Substitutions in an antibody Fv directed at a Burkholderia cenocepacia TetR family domain

The Fv covers a mostly helical surface, with some adjoining loop residues, on a TetR family transcriptional regulator C-terminal domain-containing protein from Burkholderia cenocepacia. Structures and binding outcomes alike are computed predictions, with no measurement behind them.

Target sequence: MKGRMVALIKRGVAQGRIDGSLKPDLVATWLLALAEGAVGRVVFEPGFKPRAHRAMLRTIIRRMLKPQ

Starting Fv: VH: QVQLKESGPGLVAPSQSLSITCTVSGLDIFIYSMNWVRQPPGKGLEWLGMIDNFGETLYNSTLKSRLSISKDNSKSQIFLKMNSLQTIDDARYYCVRLSLILIRLDYWGQGTLVTVSA VL: QAVVTQESALTTSPGETVTLTCRSSTGAVKNGNYANWVQEKPDHLFTGLIGATNKREPGVPARFSGSLIGDKAALTITGAQTEDEAIYFCALLLKNQIVFGGGTKLTVL

Predicted complex (target, then binder):
């Protein structure tokens, strides 16, 4: 999983879609950790609905990765 | 080659505390949530609790007062502490990964046997 | 205290289709309970088969499928094989608790 994520991030950098100053290994680690944290809310918070938060999370991630 | 290996005391005297360490290799516990599960001899499985990737814990409500789960990301280790053991706590204790995708209990350790005896 | 109930034992034959069920004392099992199926083989070898009701783990044979049937979660083995003889546990997320069923011993004769 992480290795594939790193490869996708490197491709995005090469295509000018992802900020080239970001370290792909660290970005992959944090993206996976954030996704796991969202899953953990389903267990910790009865009634938490991941779909209701999907658009906001995607926006946050896109803004983090955006080239400057 | 994900490996989860539990290490515990084997034998515990009644009313004493249990400490078990799960040593994890092949995955990053900074990313993944981990669970403790036990199986008494000849019986089914009982979920004890979990620690998420950011260190938040959740416990089996019937055992909560006796349990503590913690971790050390730098050592890749998850810890279970249980107080006031009695013979009812005889079991094989497992650490188990909760996978991000699909909320799955996918990787299981070999388990460590704990016997409470006088 | 929620209780998750499974058949204690089932017997099938090679090539037959068998269905194991998983019932909750708190109500109908739904996708929001994230039903899991776990296989136990000797000696204490546990393998995750299915999560989130119907999502097969990587490497799990296609003959294993998960579903909701009526008020229960179900594990169906289509074309059972002798190596499928094992104990099968379900687990449900019930509020903020993961609750295992008692396990079903499947015999394949």
């Amino acid at each position: 999983m992480k290795g594939r994520m790193v490869a996708l991030i490197k491709r995005g950098v090469a295509q000018g879609r992802i900020d080239g100053s970001l370290k792909p290994d660290l970005v992959a680690t944090w993206l996976l950790a954030l996704a796991e944290g969202a899953v953990g809310r389903v267990v910790f918070e009865p009634g938490f609905k991941p779909r209701a938060h999907r658009a906001m999370l995607r926006t946050i991630i896109r803004r983090m990765l955006k080239p400057q | 080659q994900v490996q989860l290996k539990e290490s515990g005391p084997g034998l515990v005297a009644p009313s004493q505390s249990l400490s078990i360490t799960c040593t994890v290799s092949g995955l990053d516990i900074f990313i993944y949530s981990m669970n403790w599960v036990r199986q008494p001899p000849g019986k089914g499985l009982e979920w004890l609790g979990m620690i998420d990737n950011f260190g938040e814990t959740l416990y089996n409500s019937t055992l909560k007062s006796r349990l503590s789960i913690s971790k050390d990301n730098s050592k890749s280790q998850i810890f279970l502490k249980m107080n006031s053991l009695q013979t009812i706590d005889d079991a094989r204790y497992y650490c188990v990964r909760l996978s991000l995708i699909l909320i799955r209990l996918d990787y299981w350790g070999q388990g460590t046997l704990v016997t409470v005896s006088a | 205290q929620a209780v998750v109930t499974q058949e204690s034992a089932l017997t099938t034959s090679p090539g037959e289709t068998v269905t194991l069920t998983c019932r909750s004392s708190t109500g109908a099992v739904k996708n929001g309970n994230y039903a899991n199926w776990v296989q136990e083989k000797p000696d204490h070898l546990f393998t995750g088969l299915i999560g989130a009701t119907n999502k097969r783990e990587p490497g799990v044979p296609a003959r294993f499928s998960g579903s909701l049937i009526g008020d229960k979660a179900a594990l169906t083995i289509t074309g059972a094989q002798t190596e499928d003889e094992a104990i099968y546990f379900c687990a449900l997320l019930l509020k903020n608790q993961i609750v295992f069923g008692g396990g079903t011993k499947l015999t394949v004769l």

Numbering is sequential along each chain and follows no antibody scheme. Each trial alters the incumbent, the best design so far, and is compared with it.

Trial 1 substitutes I to V at heavy-chain position 101, in CDR-H3, where the isoleucine makes no lasting contact with the target. The variant is predicted to bind about as tightly, and the incumbent stays. The valine grazes target E36 and V39, and heavy-chain L100 gains target G40. Shortening a side chain that was hardly engaged probably costs little.

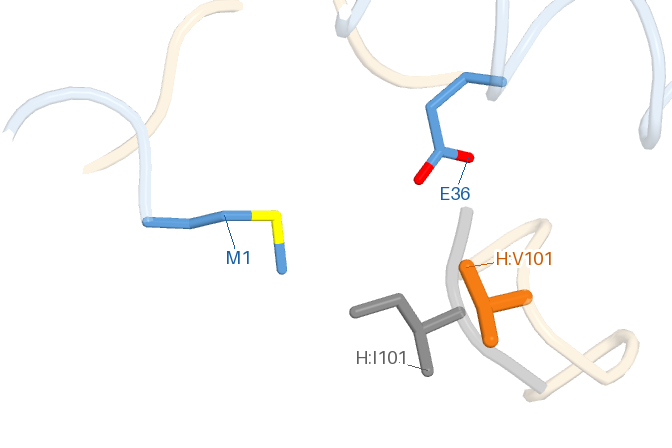
I to V at heavy-chain position 101, with the old side chain gray, the new one orange, and target M1 and E36 blue. Dashes in these pictures mark polar contacts in a single prediction; the text counts only contacts that most of the models share.

Trial 2 combines heavy-chain F to Y at position 30, E to R at position 56 and I to V at position 101. F30, in CDR-H1, rests against target T29, W30 and A33, while E56, in CDR-H2, forms a salt bridge with target R41 and touches F44. The combination is predicted to bind more weakly and is dropped. Its placement is too uncertain for contacts to be read. Facing R41 with another positive charge is a plausible cause, although the tyrosine may also contribute.

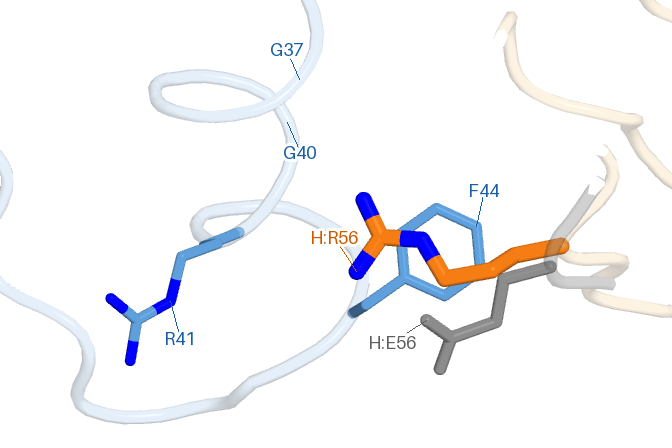
E to R at heavy-chain position 56, with target G37, G40, R41 and F44.

Trial 3 makes D to E at heavy-chain position 52, a CDR-H2 aspartate that pairs with target R41 and touches F44. This design is predicted to bind more tightly and becomes the incumbent. The glutamate keeps the salt bridge but leaves F44. Heavy-chain L100 now reaches F44, and the backbone of heavy-chain I101 hydrogen bonds to target E36, while some CDR-H2 contacts with target V43 and F44 lapse. The longer acid may hold R41 while letting CDR-H3 settle better.

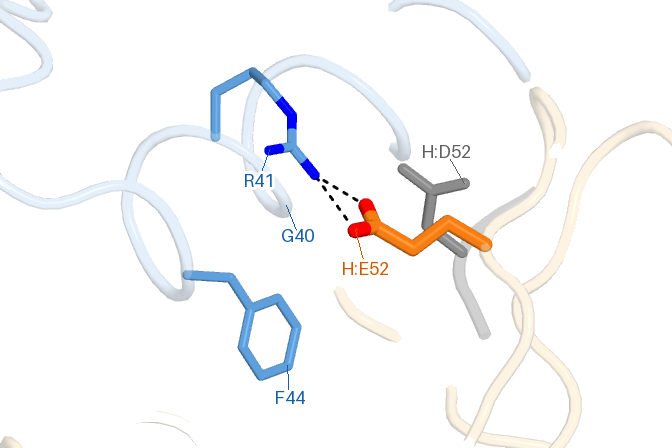
D to E at heavy-chain position 52, with target G40, R41 and F44.

Trial 4 joins heavy-chain Y to N at position 32 and S to F at position 99 with light-chain N to F at position 96. Y32 lies against target E36, which S99 only brushes; N96, in CDR-L3, touches target F44 and hydrogen bonds to its backbone. Predicted binding is weaker, so the incumbent stands. F96 meets target V43, F44 and P46, but N32 scarcely reaches E36 and F99 finds no partner. Heavy-chain L100 and I101 lose their backbone hydrogen bonds to E36, which may outweigh the new ones from heavy-chain S33.

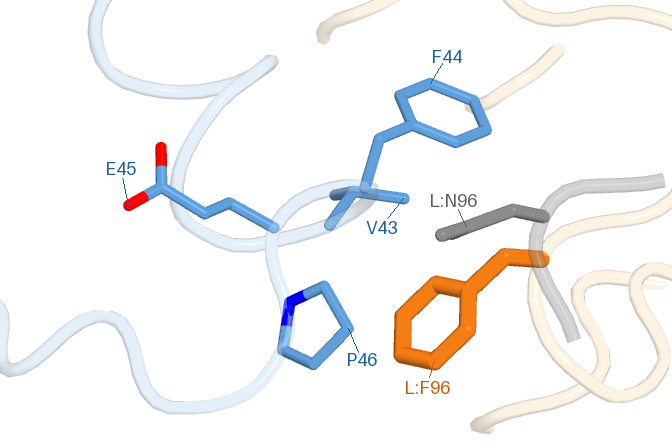
N to F at light-chain position 96, with target V43, F44, E45 and P46.

In trial 5 the heavy chain takes D to N at position 28, L to F at position 98 and S to G at position 99. D28 skims target K2 and T29, L98 sits against F44, and S99 brushes E36. The variant is predicted to bind more weakly and is set aside. N28 still skims T29, but neither F98 nor G99 engages the target. The Fv shifts, and CDR-H1 loses contacts with target A33 and E36. The altered base of CDR-H3 may seat the Fv differently.

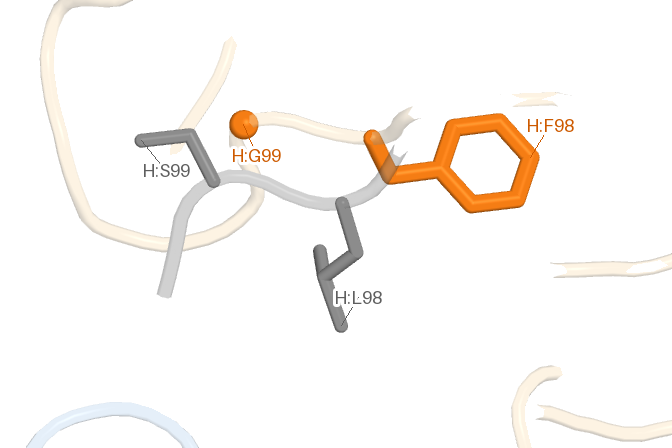
L to F at heavy-chain position 98 and S to G at position 99, with the old binder laid onto the new pose and no target residue near enough to draw.

Trial 6 introduces heavy-chain I to V at position 31, F to M at position 54 and L to F at position 98. I31 covers target T29, L32 and A33, F54 covers W30, A33 and L34, and L98 meets F44. The result is predicted to bind much more weakly and is discarded. V31 retains only L32, M54 just grazes W30, and F98 again lacks a partner. Thinner hydrophobic coverage of the helix likely matters, though the blame cannot be divided.

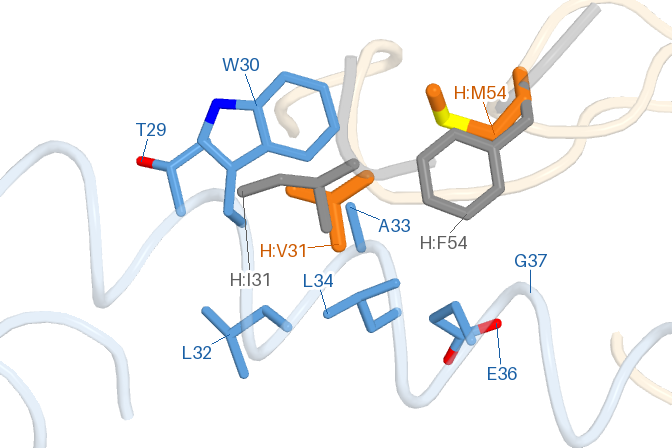
I to V at heavy-chain position 31 and F to M at position 54, with target T29, W30, L32, A33 and L34.

Trial 7 tests heavy-chain Y to R at position 32, L to I at position 58 and L to V at position 98. The tyrosine contacts target E36, and both leucines contact F44. A large loss of binding is predicted, leaving the incumbent in place. I58 touches target V43 and F44, but R32 and V98 only brush E36, and heavy-chain L100 loses both F44 and its hydrogen bond to E36. Neither a larger nor a smaller residue at position 98 has kept F44, suggesting that leucine fits there particularly well.

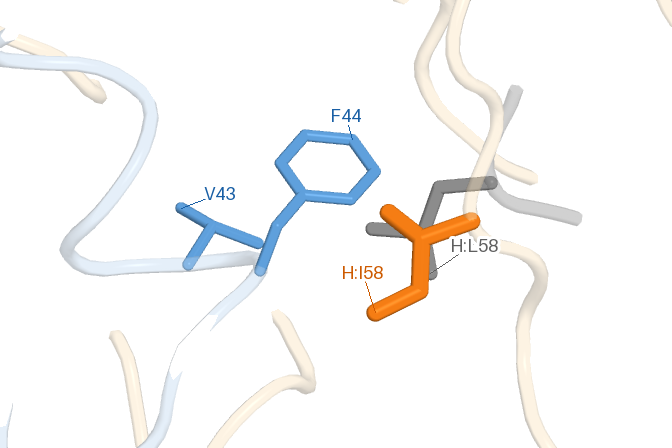
L to I at heavy-chain position 58, with target V43 and F44.

Trial 8 makes only S to N at heavy-chain position 99, where the serine lightly touches target E36. The variant is predicted to bind more weakly and is not kept. The asparagine is just as marginal, so its own contacts do not explain the result. Elsewhere, heavy-chain E52 loses its salt bridge with target R41 and heavy-chain L100 leaves F44, which points to an indirect effect.

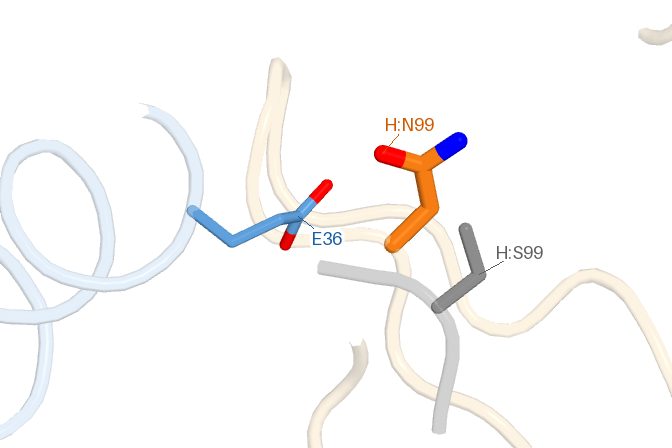
S to N at heavy-chain position 99, with target E36.

Trial 9 brings together heavy-chain Y to R at position 32, heavy-chain S to Y at position 99 and light-chain L to W at position 93. Y32 and, faintly, S99 touch target E36; L93, in CDR-L3, touches F44. Weaker binding is predicted, and the incumbent remains. R32 now forms a salt bridge with E36, Y99 brushes that residue, and W93 meets target V43. Heavy-chain L100 loses target V39 and F44, so the new charge pair apparently fails to offset lost hydrophobic contact.

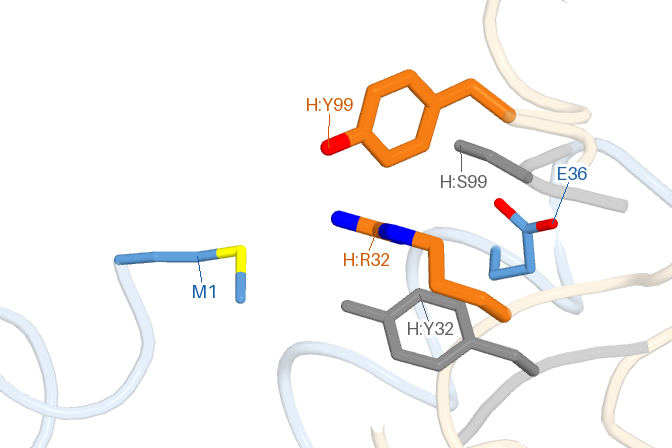
Y to R at heavy-chain position 32 and S to Y at position 99, with target M1 and E36.

Trial 10 combines heavy-chain S to M at position 99 and I to L at position 101 with light-chain N to R at position 96. S99 brushes target E36, I101 touches it and bonds to it through the backbone, and N96 touches and hydrogen bonds to F44. The design is predicted to bind more tightly, and all three substitutions pass into the incumbent. M99 reaches target M1, L101 adds A35 while keeping its hold on E36, and R96 lies along F44 and P46. Flexible methionine may reach a surface that the other residues tried at position 99 miss, but no substitution can be credited alone.

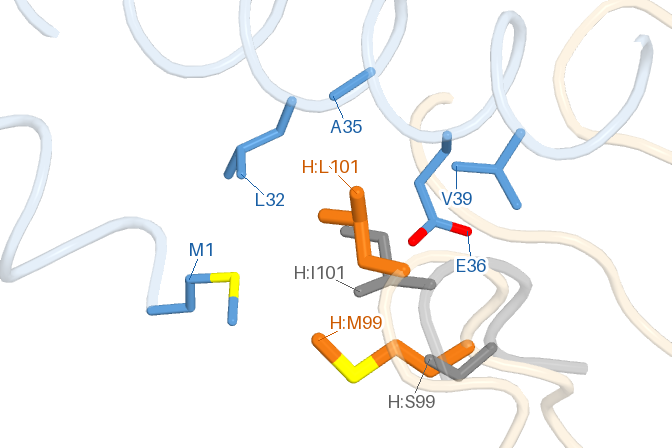
I to L at heavy-chain position 101 and S to M at position 99, with target M1, L32, A35, E36 and V39.

Trial 11 makes R to Y at light-chain position 96, where the arginine lies along target F44 and P46. Predicted binding is essentially unchanged, and the arginine stays. The tyrosine covers the same residues and adds target V43, suggesting that a positive charge is not required here.

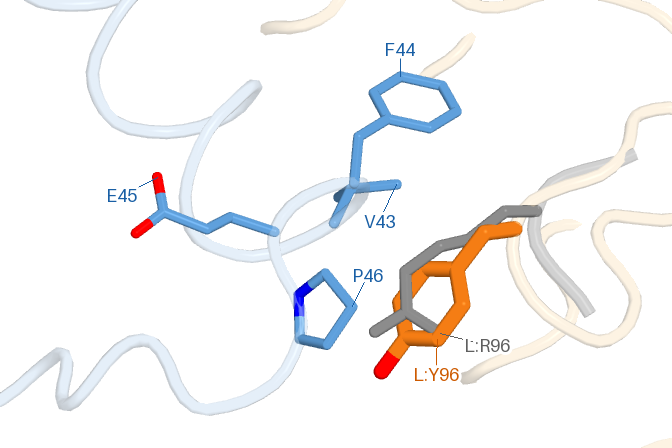
R to Y at light-chain position 96, with target V43, F44, E45 and P46.

Trial 12 applies heavy-chain I to V at position 31, heavy-chain L to A at position 101 and light-chain R to K at position 96. I31 contacts target T29 and L32, L101 contacts A35 and E36, and R96 contacts F44 and P46. The variant is predicted to bind far more weakly and is dropped. V31 trades T29 for A33, A101 keeps only the backbone hydrogen bond to E36, and K96 keeps only P46. All three side chains shrink, and the lost coverage probably adds up.

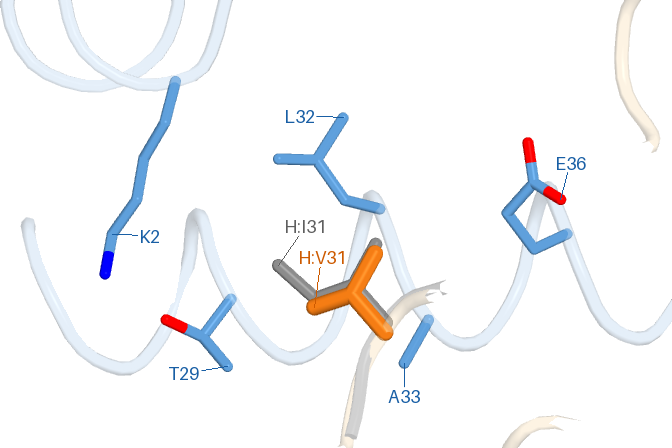
I to V at heavy-chain position 31, with target T29, L32, A33 and E36.

Trial 13 substitutes N to T at heavy-chain position 53, a CDR-H2 asparagine that hydrogen bonds to the backbone of target A33. With this one change, the Fv is predicted to bind much more weakly, and the incumbent is retained. The threonine touches A33 without making the bond. Its shorter, branched side chain probably cannot place a donor where the amide did.

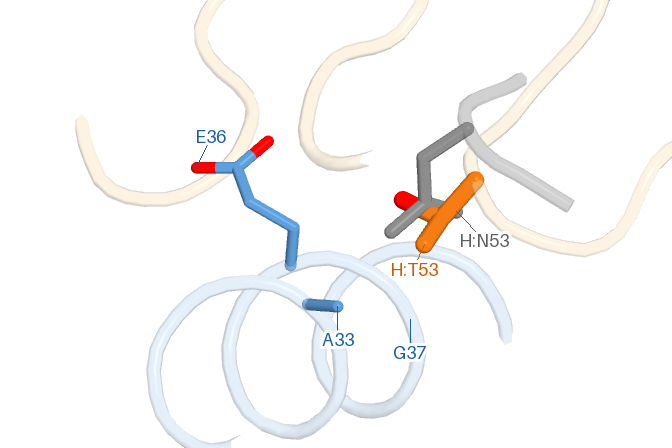
N to T at heavy-chain position 53, with target A33, E36 and G37.

Trial 14 combines heavy-chain E to F at position 52, heavy-chain L to R at position 102 and light-chain L to K at position 93. E52 pairs with target R41, L102 has no stable contact, and L93 touches F44. Tighter binding is predicted, and this design becomes the incumbent. F52 lies over target G40 and F44, while heavy-chain E56 takes up the salt bridge with R41. K93 touches target V43 and F44 and hydrogen bonds to the V43 backbone; R102 only grazes M1. Light-chain R96 loses its side-on contact with F44 and P46. Because glycine has no side chain, G40 plausibly leaves room for a ring, though K93 may share the credit.

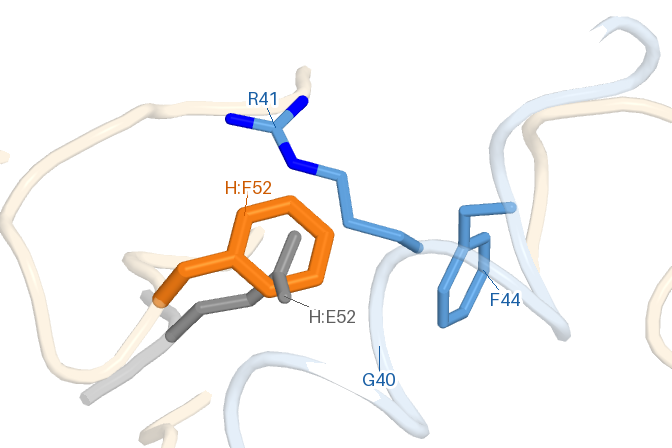
E to F at heavy-chain position 52, with target G40, R41 and F44.

Trial 15 makes F to N at heavy-chain position 52, where the ring covers target G40 and F44. The variant is predicted to bind far more weakly and is not adopted. The asparagine keeps F44 but misses G40, and CDR-H3 loses contacts, including heavy-chain L98 with F44 and M99 with target M1. Asparagine offers neither the broad face of phenylalanine nor the charge with which the earlier acids held R41, which likely explains the drop.

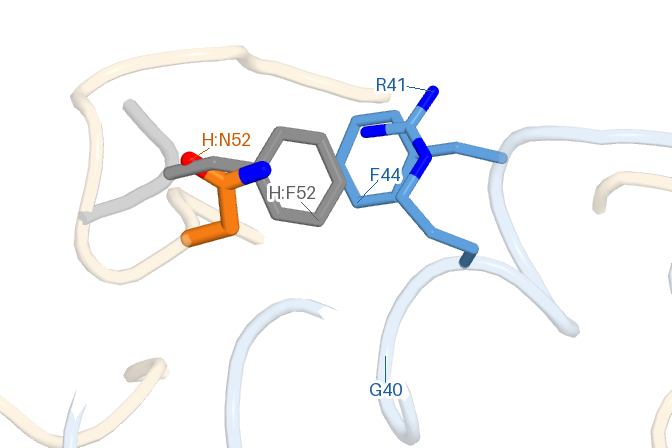
F to N at heavy-chain position 52, with target G40, R41 and F44.

Trial 16 joins heavy-chain R to W at position 102 with light-chain K to E at position 93 and R to F at position 96. R102 grazes target M1, K93 touches V43 and F44 and bonds to the V43 backbone, and R96 now bonds to the F44 backbone. The combination is predicted to bind much more weakly, so the incumbent holds. W102 and E93 make no lasting contact, F96 touches only V43, and heavy-chain L101 loses its hydrogen bond to target E36. Backbone carbonyls near a helix end tend to favor donors and positive charge, which neither new light-chain side chain supplies.

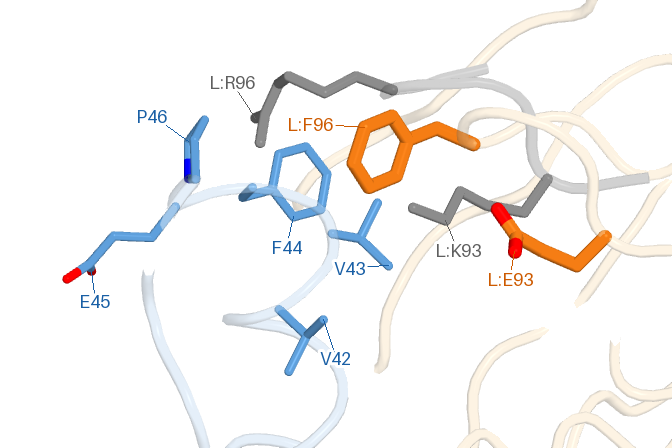
R to F at light-chain position 96 and K to E at position 93, with target V42, V43, F44, E45 and P46.

The best design is that of trial 14, which is predicted to bind far more tightly than the starting Fv and has a confidently modelled interface. It differs from the start by heavy-chain F52, M99, L101 and R102 and light-chain K93 and R96.

Final Fv: VH: QVQLKESGPGLVAPSQSLSITCTVSGLDIFIYSMNWVRQPPGKGLEWLGMIFNFGETLYNSTLKSRLSISKDNSKSQIFLKMNSLQTIDDARYYCVRLMLLRIRLDYWGQGTLVTVSA VL: QAVVTQESALTTSPGETVTLTCRSSTGAVKNGNYANWVQEKPDHLFTGLIGATNKREPGVPARFSGSLIGDKAALTITGAQTEDEAIYFCALKLKRQIVFGGGTKLTVL

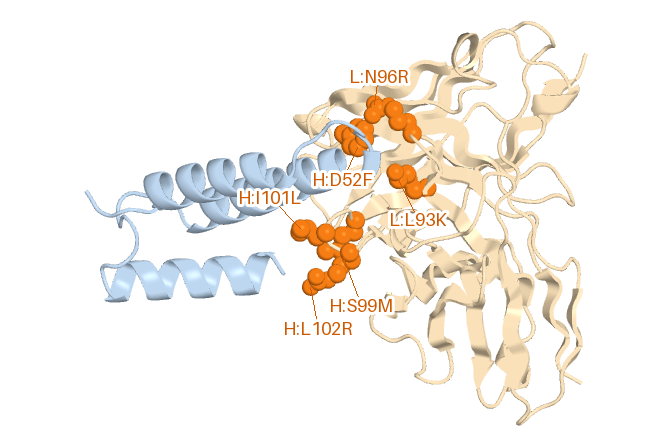
The whole final complex, with the target pale blue, the binder pale orange and side chains that differ from the start as orange spheres.

On this target, the predictions favor broad hydrophobic coverage secured by well-placed polar contacts. Heavy-chain F30, I31 and F54 cover the patch around target T29, W30, L32 and A33, beside an asparagine at heavy-chain position 53 that bonds to the A33 backbone. Target E36 is met by heavy-chain Y32 and the backbone of L100 and L101, with M99 extending to target M1. Target G40 and F44 suit an aromatic ring at heavy-chain position 52, with M50, L58 and L98 also around F44 and the acidic E56 serving target R41. Light-chain K93 and R96 supply donors to the backbone of target V43 and F44, although position 96 tolerated tyrosine in an earlier incumbent.

The predictions weigh most directly against heavy-chain T53, N52 and N99, each tested alone. Less certainly, because they came only in combinations, they disfavor shrinking heavy-chain I31 or F54, cutting heavy-chain L101 back to alanine, replacing heavy-chain Y32 or L98, and reversing the charge at heavy-chain position 56 or light-chain position 93.